# Nanobody mutations against a bacterial YCII-related domain-containing protein

Target sequence: MQYVYVLKPARAEIALHRPTPAEEAVIEEHFRYQEELNRRGIVLLAGHTTLEDERAFALCVIEAPSEPVARDIMNKDPAVWQGIMTGELFPFRVTMMAEHALQS

Starting nanobody, numbered sequentially like the target: QVQLQESGGGLVQPGGSLRLSCAASGSTDSILQMGWYRQVPGKERELVATIRSNGRTNFADSARGRFTISRGNAKNTVYLQMNNLKPEDTAVYYCWSLLFEGGLEDTWGQGTQVTVSS

The predicted pose of the binder on its target:
Amino acid sequence: MQYVYVLKPARAEIALHRPTPAEEAVIEEHFRYQEELNRRGIVLLAGHTTLEDERAFALCVIEAPSEPVARDIMNKDPAVWQGIMTGELFPFRVTMMAEHALQS
Amino acid sequence: QVQLQESGGGLVQPGGSLRLSCAASGSTDSILQMGWYRQVPGKERELVATIRSNGRTNFADSARGRFTISRGNAKNTVYLQMNNLKPEDTAVYYCWSLLFEGGLEDTWGQGTQVTVSS
């Protein structure tokens, strides 16, 4: 089954692209977390808005056997458990994906 | 924790068939994928086939068209049907699972020998 988790900045400074050095380290850890899951075929797509205001968000599309497992995956994202982002999980279905987007 | 138990290996002549089985026990609700790897002495383990929780399969080029992978009705058992076996398929075959239980974990079976005699 497929899910999407949506992350929103917990602090206004992160939405304004002004993270502290400690927050930057968590953001790097978050990227490595999603990158490893993508390498293992669990994360199908990850990305974030390029906005610099309160509408900023990131999303991560994952495959998991159940909602509890998908929620565990979201909650173990360093951005979530270290509190720089808040997360919300939704059931999801990927209906199409361009081949060149995966290869670029 | 997940434990994997393989069965079905053995000796077969070229062109023959074997069916490997793997039963998972323990916290099987956390399994993301299951599959089979194989290893020839002196070489690294290589992927043979995987199956996801949604039934989607993937095969190494060497296995495509000759092997099939499936789940049992209980979904905690995975089968590898190997047809038209060749001497180069001789290896130890390992059941493998990928699970998420507070983090990603790989779990391996003890392995089962498949020997294709000329």

All structures and outcomes here are computed predictions, and none is confirmed by experiment.

## Round 1: Q33D

What happens when the binder's Q33, in CDR1, becomes aspartate?

Result: The modelled interaction gets stronger. Q33 hydrogen-bonds to the backbone of target R40, whereas D33 only grazes that residue, and binder R52 takes up a backbone bond there instead. The shorter, acidic side chain may help position R52. This design becomes the parent, the best so far, on which the next mutation is made.

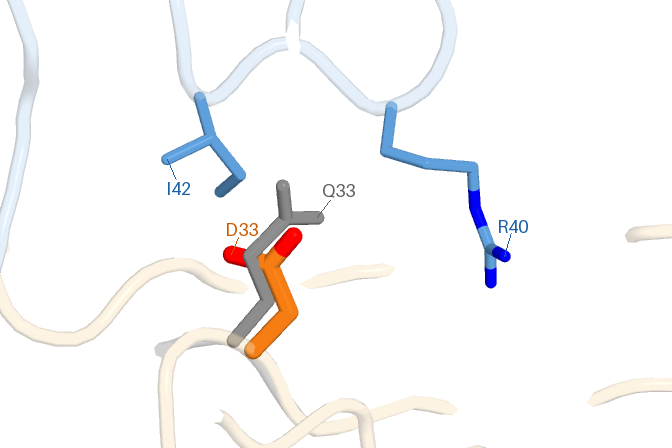
Q33D with target R40 and I42, showing the old side chain in gray, the new one in orange and target residues in blue. Here and below, any dashes link polar atoms that lie close in one sampled model; only those that persist from model to model count as bonds in the text.

## Round 2: G102R

How does arginine compare with glycine at position 102 in CDR3?

Result: It is inferior by the score. The backbone hydrogen bond from G102 to target D72 disappears, and the arginine finds no lasting partner. New contacts from binder E101 to target K76 and binder L104 to target E36 apparently fail to compensate. G102 stays.

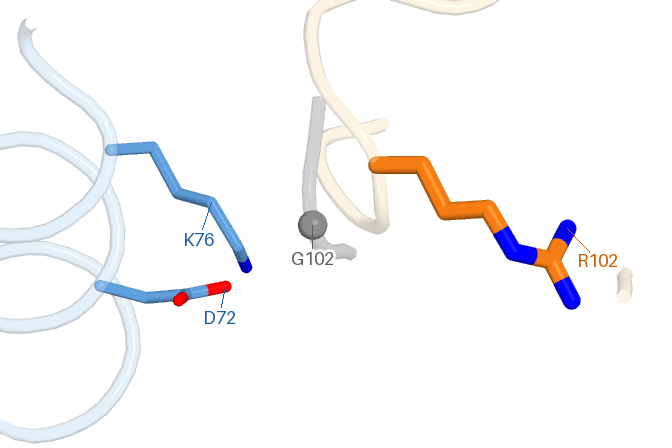
G102R with target D72 and K76.

## Round 3: L32F

What does an aromatic ring do in place of L32 in CDR1?

Result: The score is essentially unchanged. Leucine rests against target I42 and P65, and phenylalanine extends that patch to A64, V69 and I73. However, binder R52 loses its salt bridge with target E63, and binder L98 loses touch with target I42. Gains and losses may cancel, and the parent keeps L32.

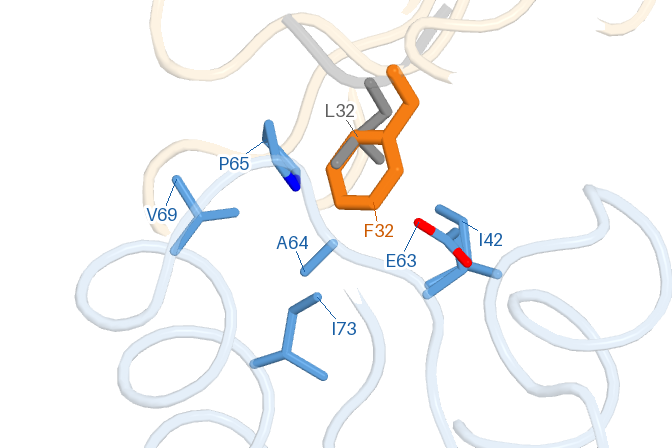
L32F with target I42, E63, A64, P65, V69 and I73.

## Round 4: I31S

How does the design respond to a small polar residue at CDR1 position 31?

Result: The modelled interface deteriorates. Either residue only brushes target P65, but the binder shifts. Its framework Y37 gains hydrogen bonds to target E36 and R40, and its L47 meets target R39. Meanwhile binder L32 leaves target I42 and P65, and binder R52 loses its bond to the target's R40 backbone. I31, which is retained, may help hold CDR1 in place.

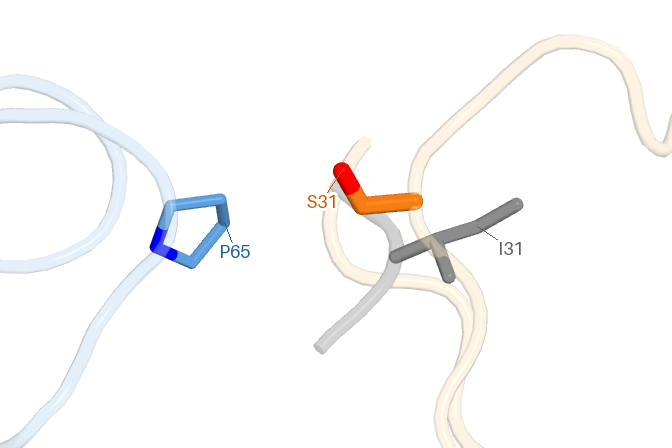
I31S with target P65.

## Round 5: F100V

What follows from replacing F100 in CDR3 with valine?

Result: The variant is expected to be a much weaker binder. F100 nestles among the target's helical residues Y33, L37, D72, I73 and K76. With valine, the prediction offers no reliable placement of the binder. Valine is hydrophobic too, but probably too short to span this site.

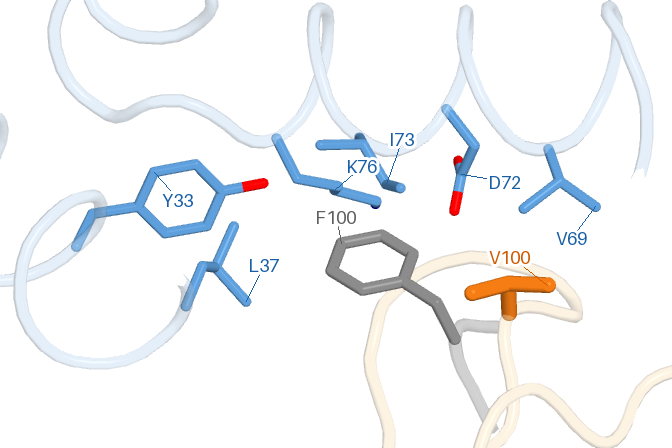
F100V with target Y33, L37, V69, D72, I73 and K76.

## Round 6: F100P

And what if the binder has proline at that position?

Result: This design is far inferior by the score, and the binding arrangement is again uncertain. Proline lacks the aromatic ring's reach and also constrains the backbone. Both substitutions suggest that F100 is an anchor, and it remains.

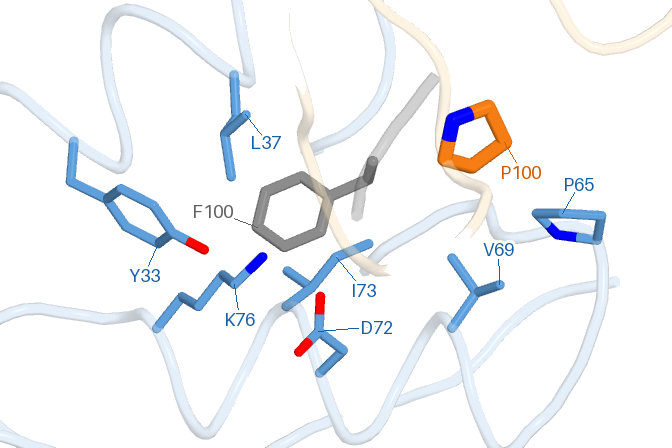
F100P with target Y33, L37, P65, V69, D72, I73 and K76.

## Round 7: S53F

What is the effect of exchanging S53 in CDR2 for phenylalanine?

Result: The modelled interface improves. Serine contacts only target P65, while phenylalanine also lies across the strand residues E63 and A64. The broader coverage seems to outweigh a lost contact between binder L98 and target I42. The parent now carries Q33D/S53F.

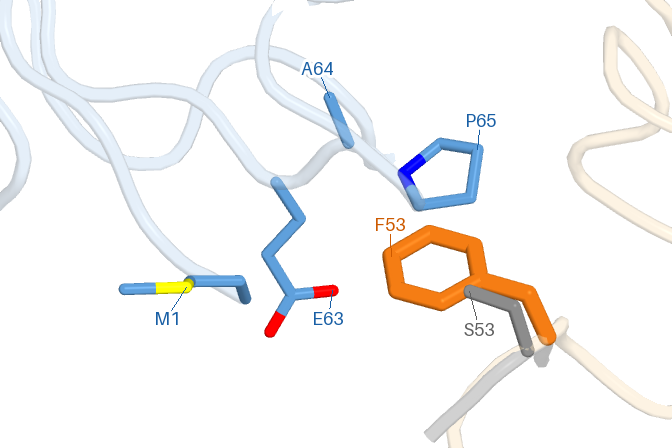
S53F with target M1, E63, A64 and P65.

## Round 8: G102D

How does an acidic residue fare at CDR3 position 102?

Result: The modelled interaction gets weaker. Aspartate leans against target K76 and forms a salt bridge with it, but glycine's backbone hydrogen bond to target D72 is gone. The charge pair is evidently a poor trade for that bond, so glycine is kept.

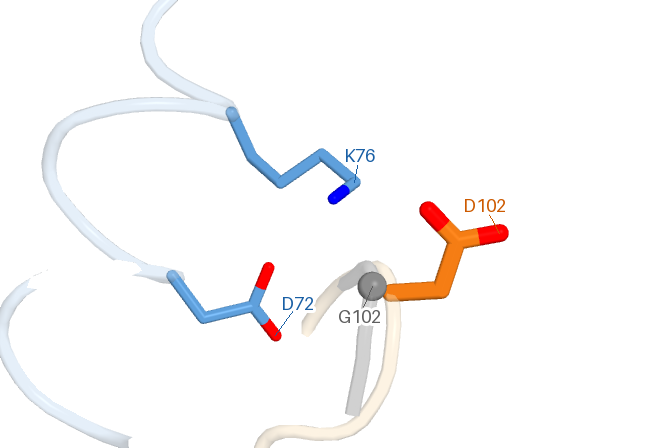
G102D with target D72 and K76.

## Round 9: F53G

What happens when CDR2 position 53 becomes glycine?

Result: A weaker binder is expected. Phenylalanine covers target E63, A64 and P65, while glycine makes no consistent contact. This supports the idea that the ring itself contributes, and F53 stays.

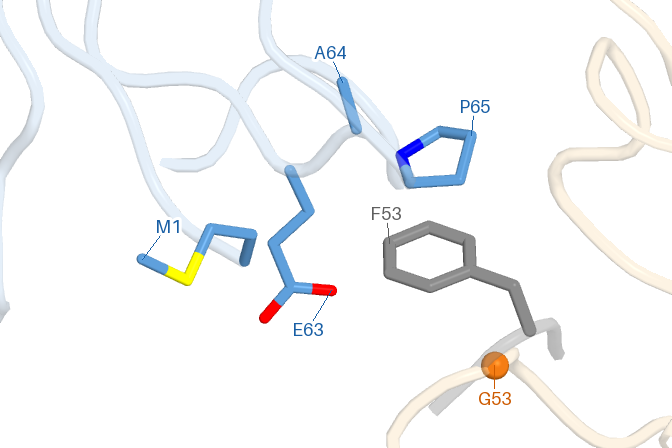
F53G with target M1, E63, A64 and P65.

## Round 10: G102L

What does leucine do in place of the binder's G102?

Result: The modelled interface deteriorates sharply. The backbone bond to target D72 is lost and leucine forms no stable contact, although binder L104 picks up target R40. Basic, acidic and hydrophobic replacements all lose the same bond, suggesting that it needs the close approach or backbone shape that glycine allows.

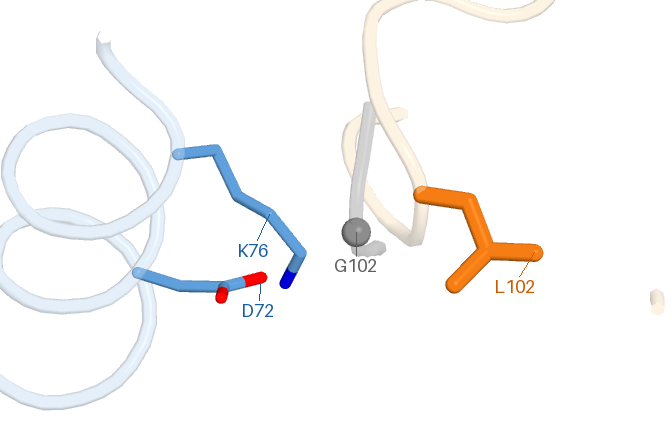
G102L with target D72 and K76.

## Round 11: F53I

How does isoleucine compare with the binder's F53?

Result: It is far inferior by the score. Of target E63, A64 and P65, isoleucine reaches only P65, and the neighbouring binder R52 loses its salt bridge with E63. A branched side chain may sit awkwardly where a flat ring fits. The parent is unchanged.

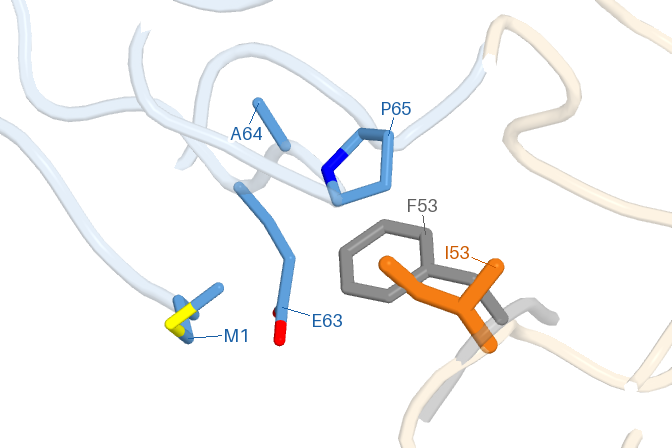
F53I with target M1, E63, A64 and P65.

## Round 12: L104D

What comes of putting aspartate at position 104 in CDR3?

Result: The design is expected to be a far weaker binder. In the parent, L104 lies against E36 and L37 on a target helix. With aspartate, no dependable model of the complex emerges. Losing nonpolar surface while bringing a negative charge near E36 is a plausible cause, and leucine is retained.

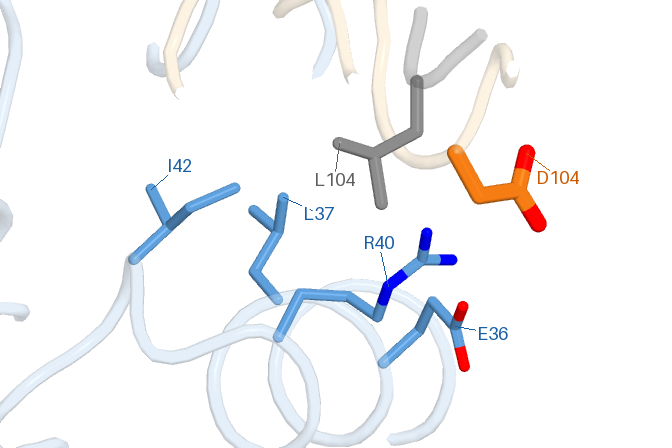
L104D, overlaid on the parent's pose, with target E36, L37, R40 and I42.

## Round 13: F53L

Does the picture change with leucine at the binder's position 53?

Result: The modelled interaction is much weaker than the parent's. Leucine touches target A64 and P65 but misses E63, and binder R52 again loses its salt bridge. Both branched residues cost more than glycine, which spares that bridge, so disturbing R52 may be worse than leaving the space empty. F53 remains.

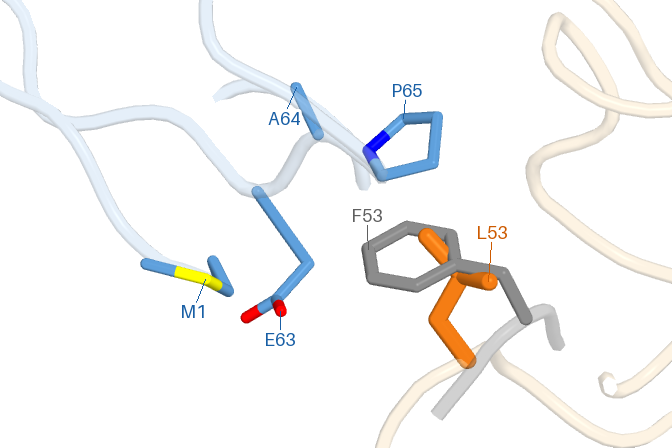
F53L with target M1, E63, A64 and P65.

## Round 14: L32F

How does L32F in CDR1 behave on the Q33D/S53F parent?

Result: This design is superior by the score. As in round 3, the ring adds target A64, V69 and I73 to leucine's contacts with I42 and P65. This time binder R52 keeps its salt bridge, and binder L98 has already parted from target I42. With F53 present, the extra packing seems to come without the earlier cost. L32F joins the parent.

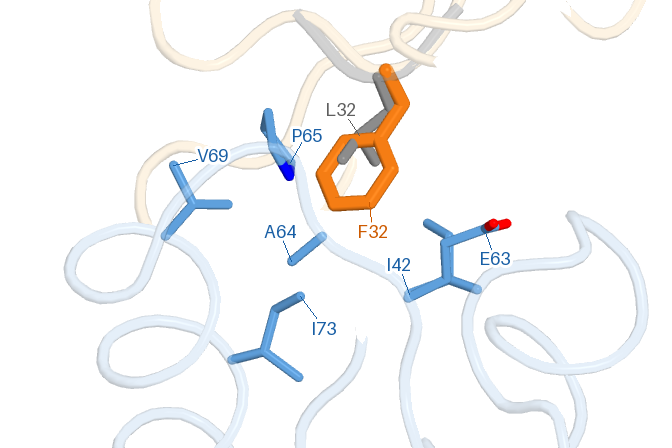
L32F with target I42, E63, A64, P65, V69 and I73.

## Round 15: L98Y

What is the effect of tyrosine in place of L98 in CDR3?

Result: The modelled interface deteriorates greatly. Both residues rest against target R40, so the larger ring gains no new partner, while the salt bridge from binder R52 to target E63 breaks. The contacts do not show how the change reaches R52. L98 stays.

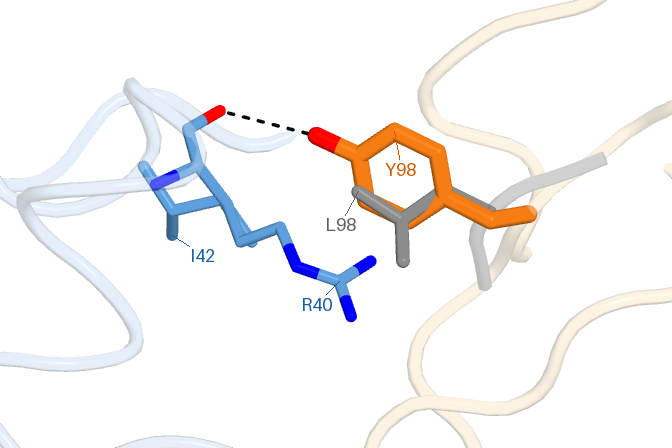
L98Y with target R40 and I42.

## Round 16: L104S

How does serine fare at the binder's position 104?

Result: The modelled interaction weakens. Leucine sits against target E36 and L37, whereas serine only skims them and R40, and binder F100 loses contact with target K76. As serine is uncharged, lost nonpolar bulk probably matters in itself, with aspartate's charge adding to the damage in round 12. L104 is kept.

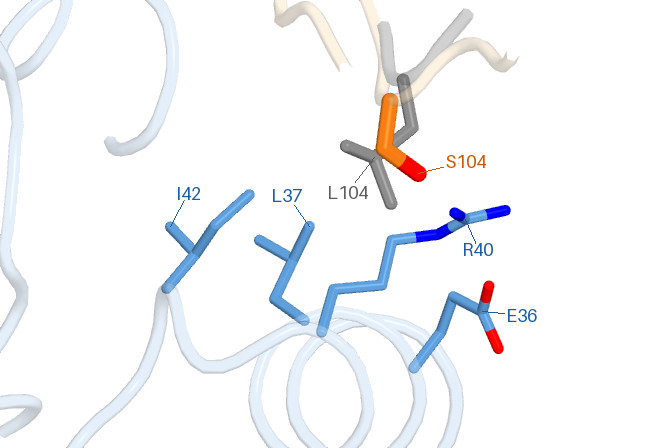
L104S with target E36, L37, R40 and I42.

## What this target wants from a binder

The best design overall is L32F/Q33D/S53F. It is far superior to the starting nanobody by the score, and its interface is predicted with confidence.

Final sequence: QVQLQESGGGLVQPGGSLRLSCAASGSTDSIFDMGWYRQVPGKERELVATIRFNGRTNFADSARGRFTISRGNAKNTVYLQMNNLKPEDTAVYYCWSLLFEGGLEDTWGQGTQVTVSS

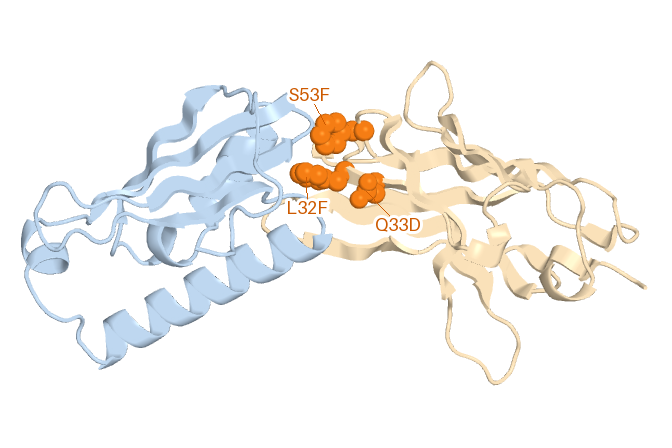
The final complex, with the target in pale blue, the binder in pale orange and the side chains that differ from the start as orange spheres.

The predictions favor three phenylalanines on the binder. F100 sits among target Y33, L37, D72, I73 and K76, F53 covers target E63, A64 and P65, and F32 spans target I42, A64, P65, V69 and I73. The benefit of F32 appears only once F53 is present.

Polar contacts surround these rings. Target E63 forms salt bridges with binder R52 and R56 and a hydrogen bond with binder N54. R52 also bonds to the backbone of target R40 and G41, and binder D106 pairs with R40's charge. Elsewhere on the binder, the predictions favor aspartate over glutamine at 33, isoleucine over serine at 31, leucine at 98 and 104, and glycine at 102 for its backbone bond to target D72.

They disfavor shrinking F100, adding a side chain at 102, placing a branched aliphatic residue at 53, putting tyrosine at 98 or making 104 small and polar. Changes that break the bridge between binder R52 and target E63 are also best avoided, since none improves the modelled interface.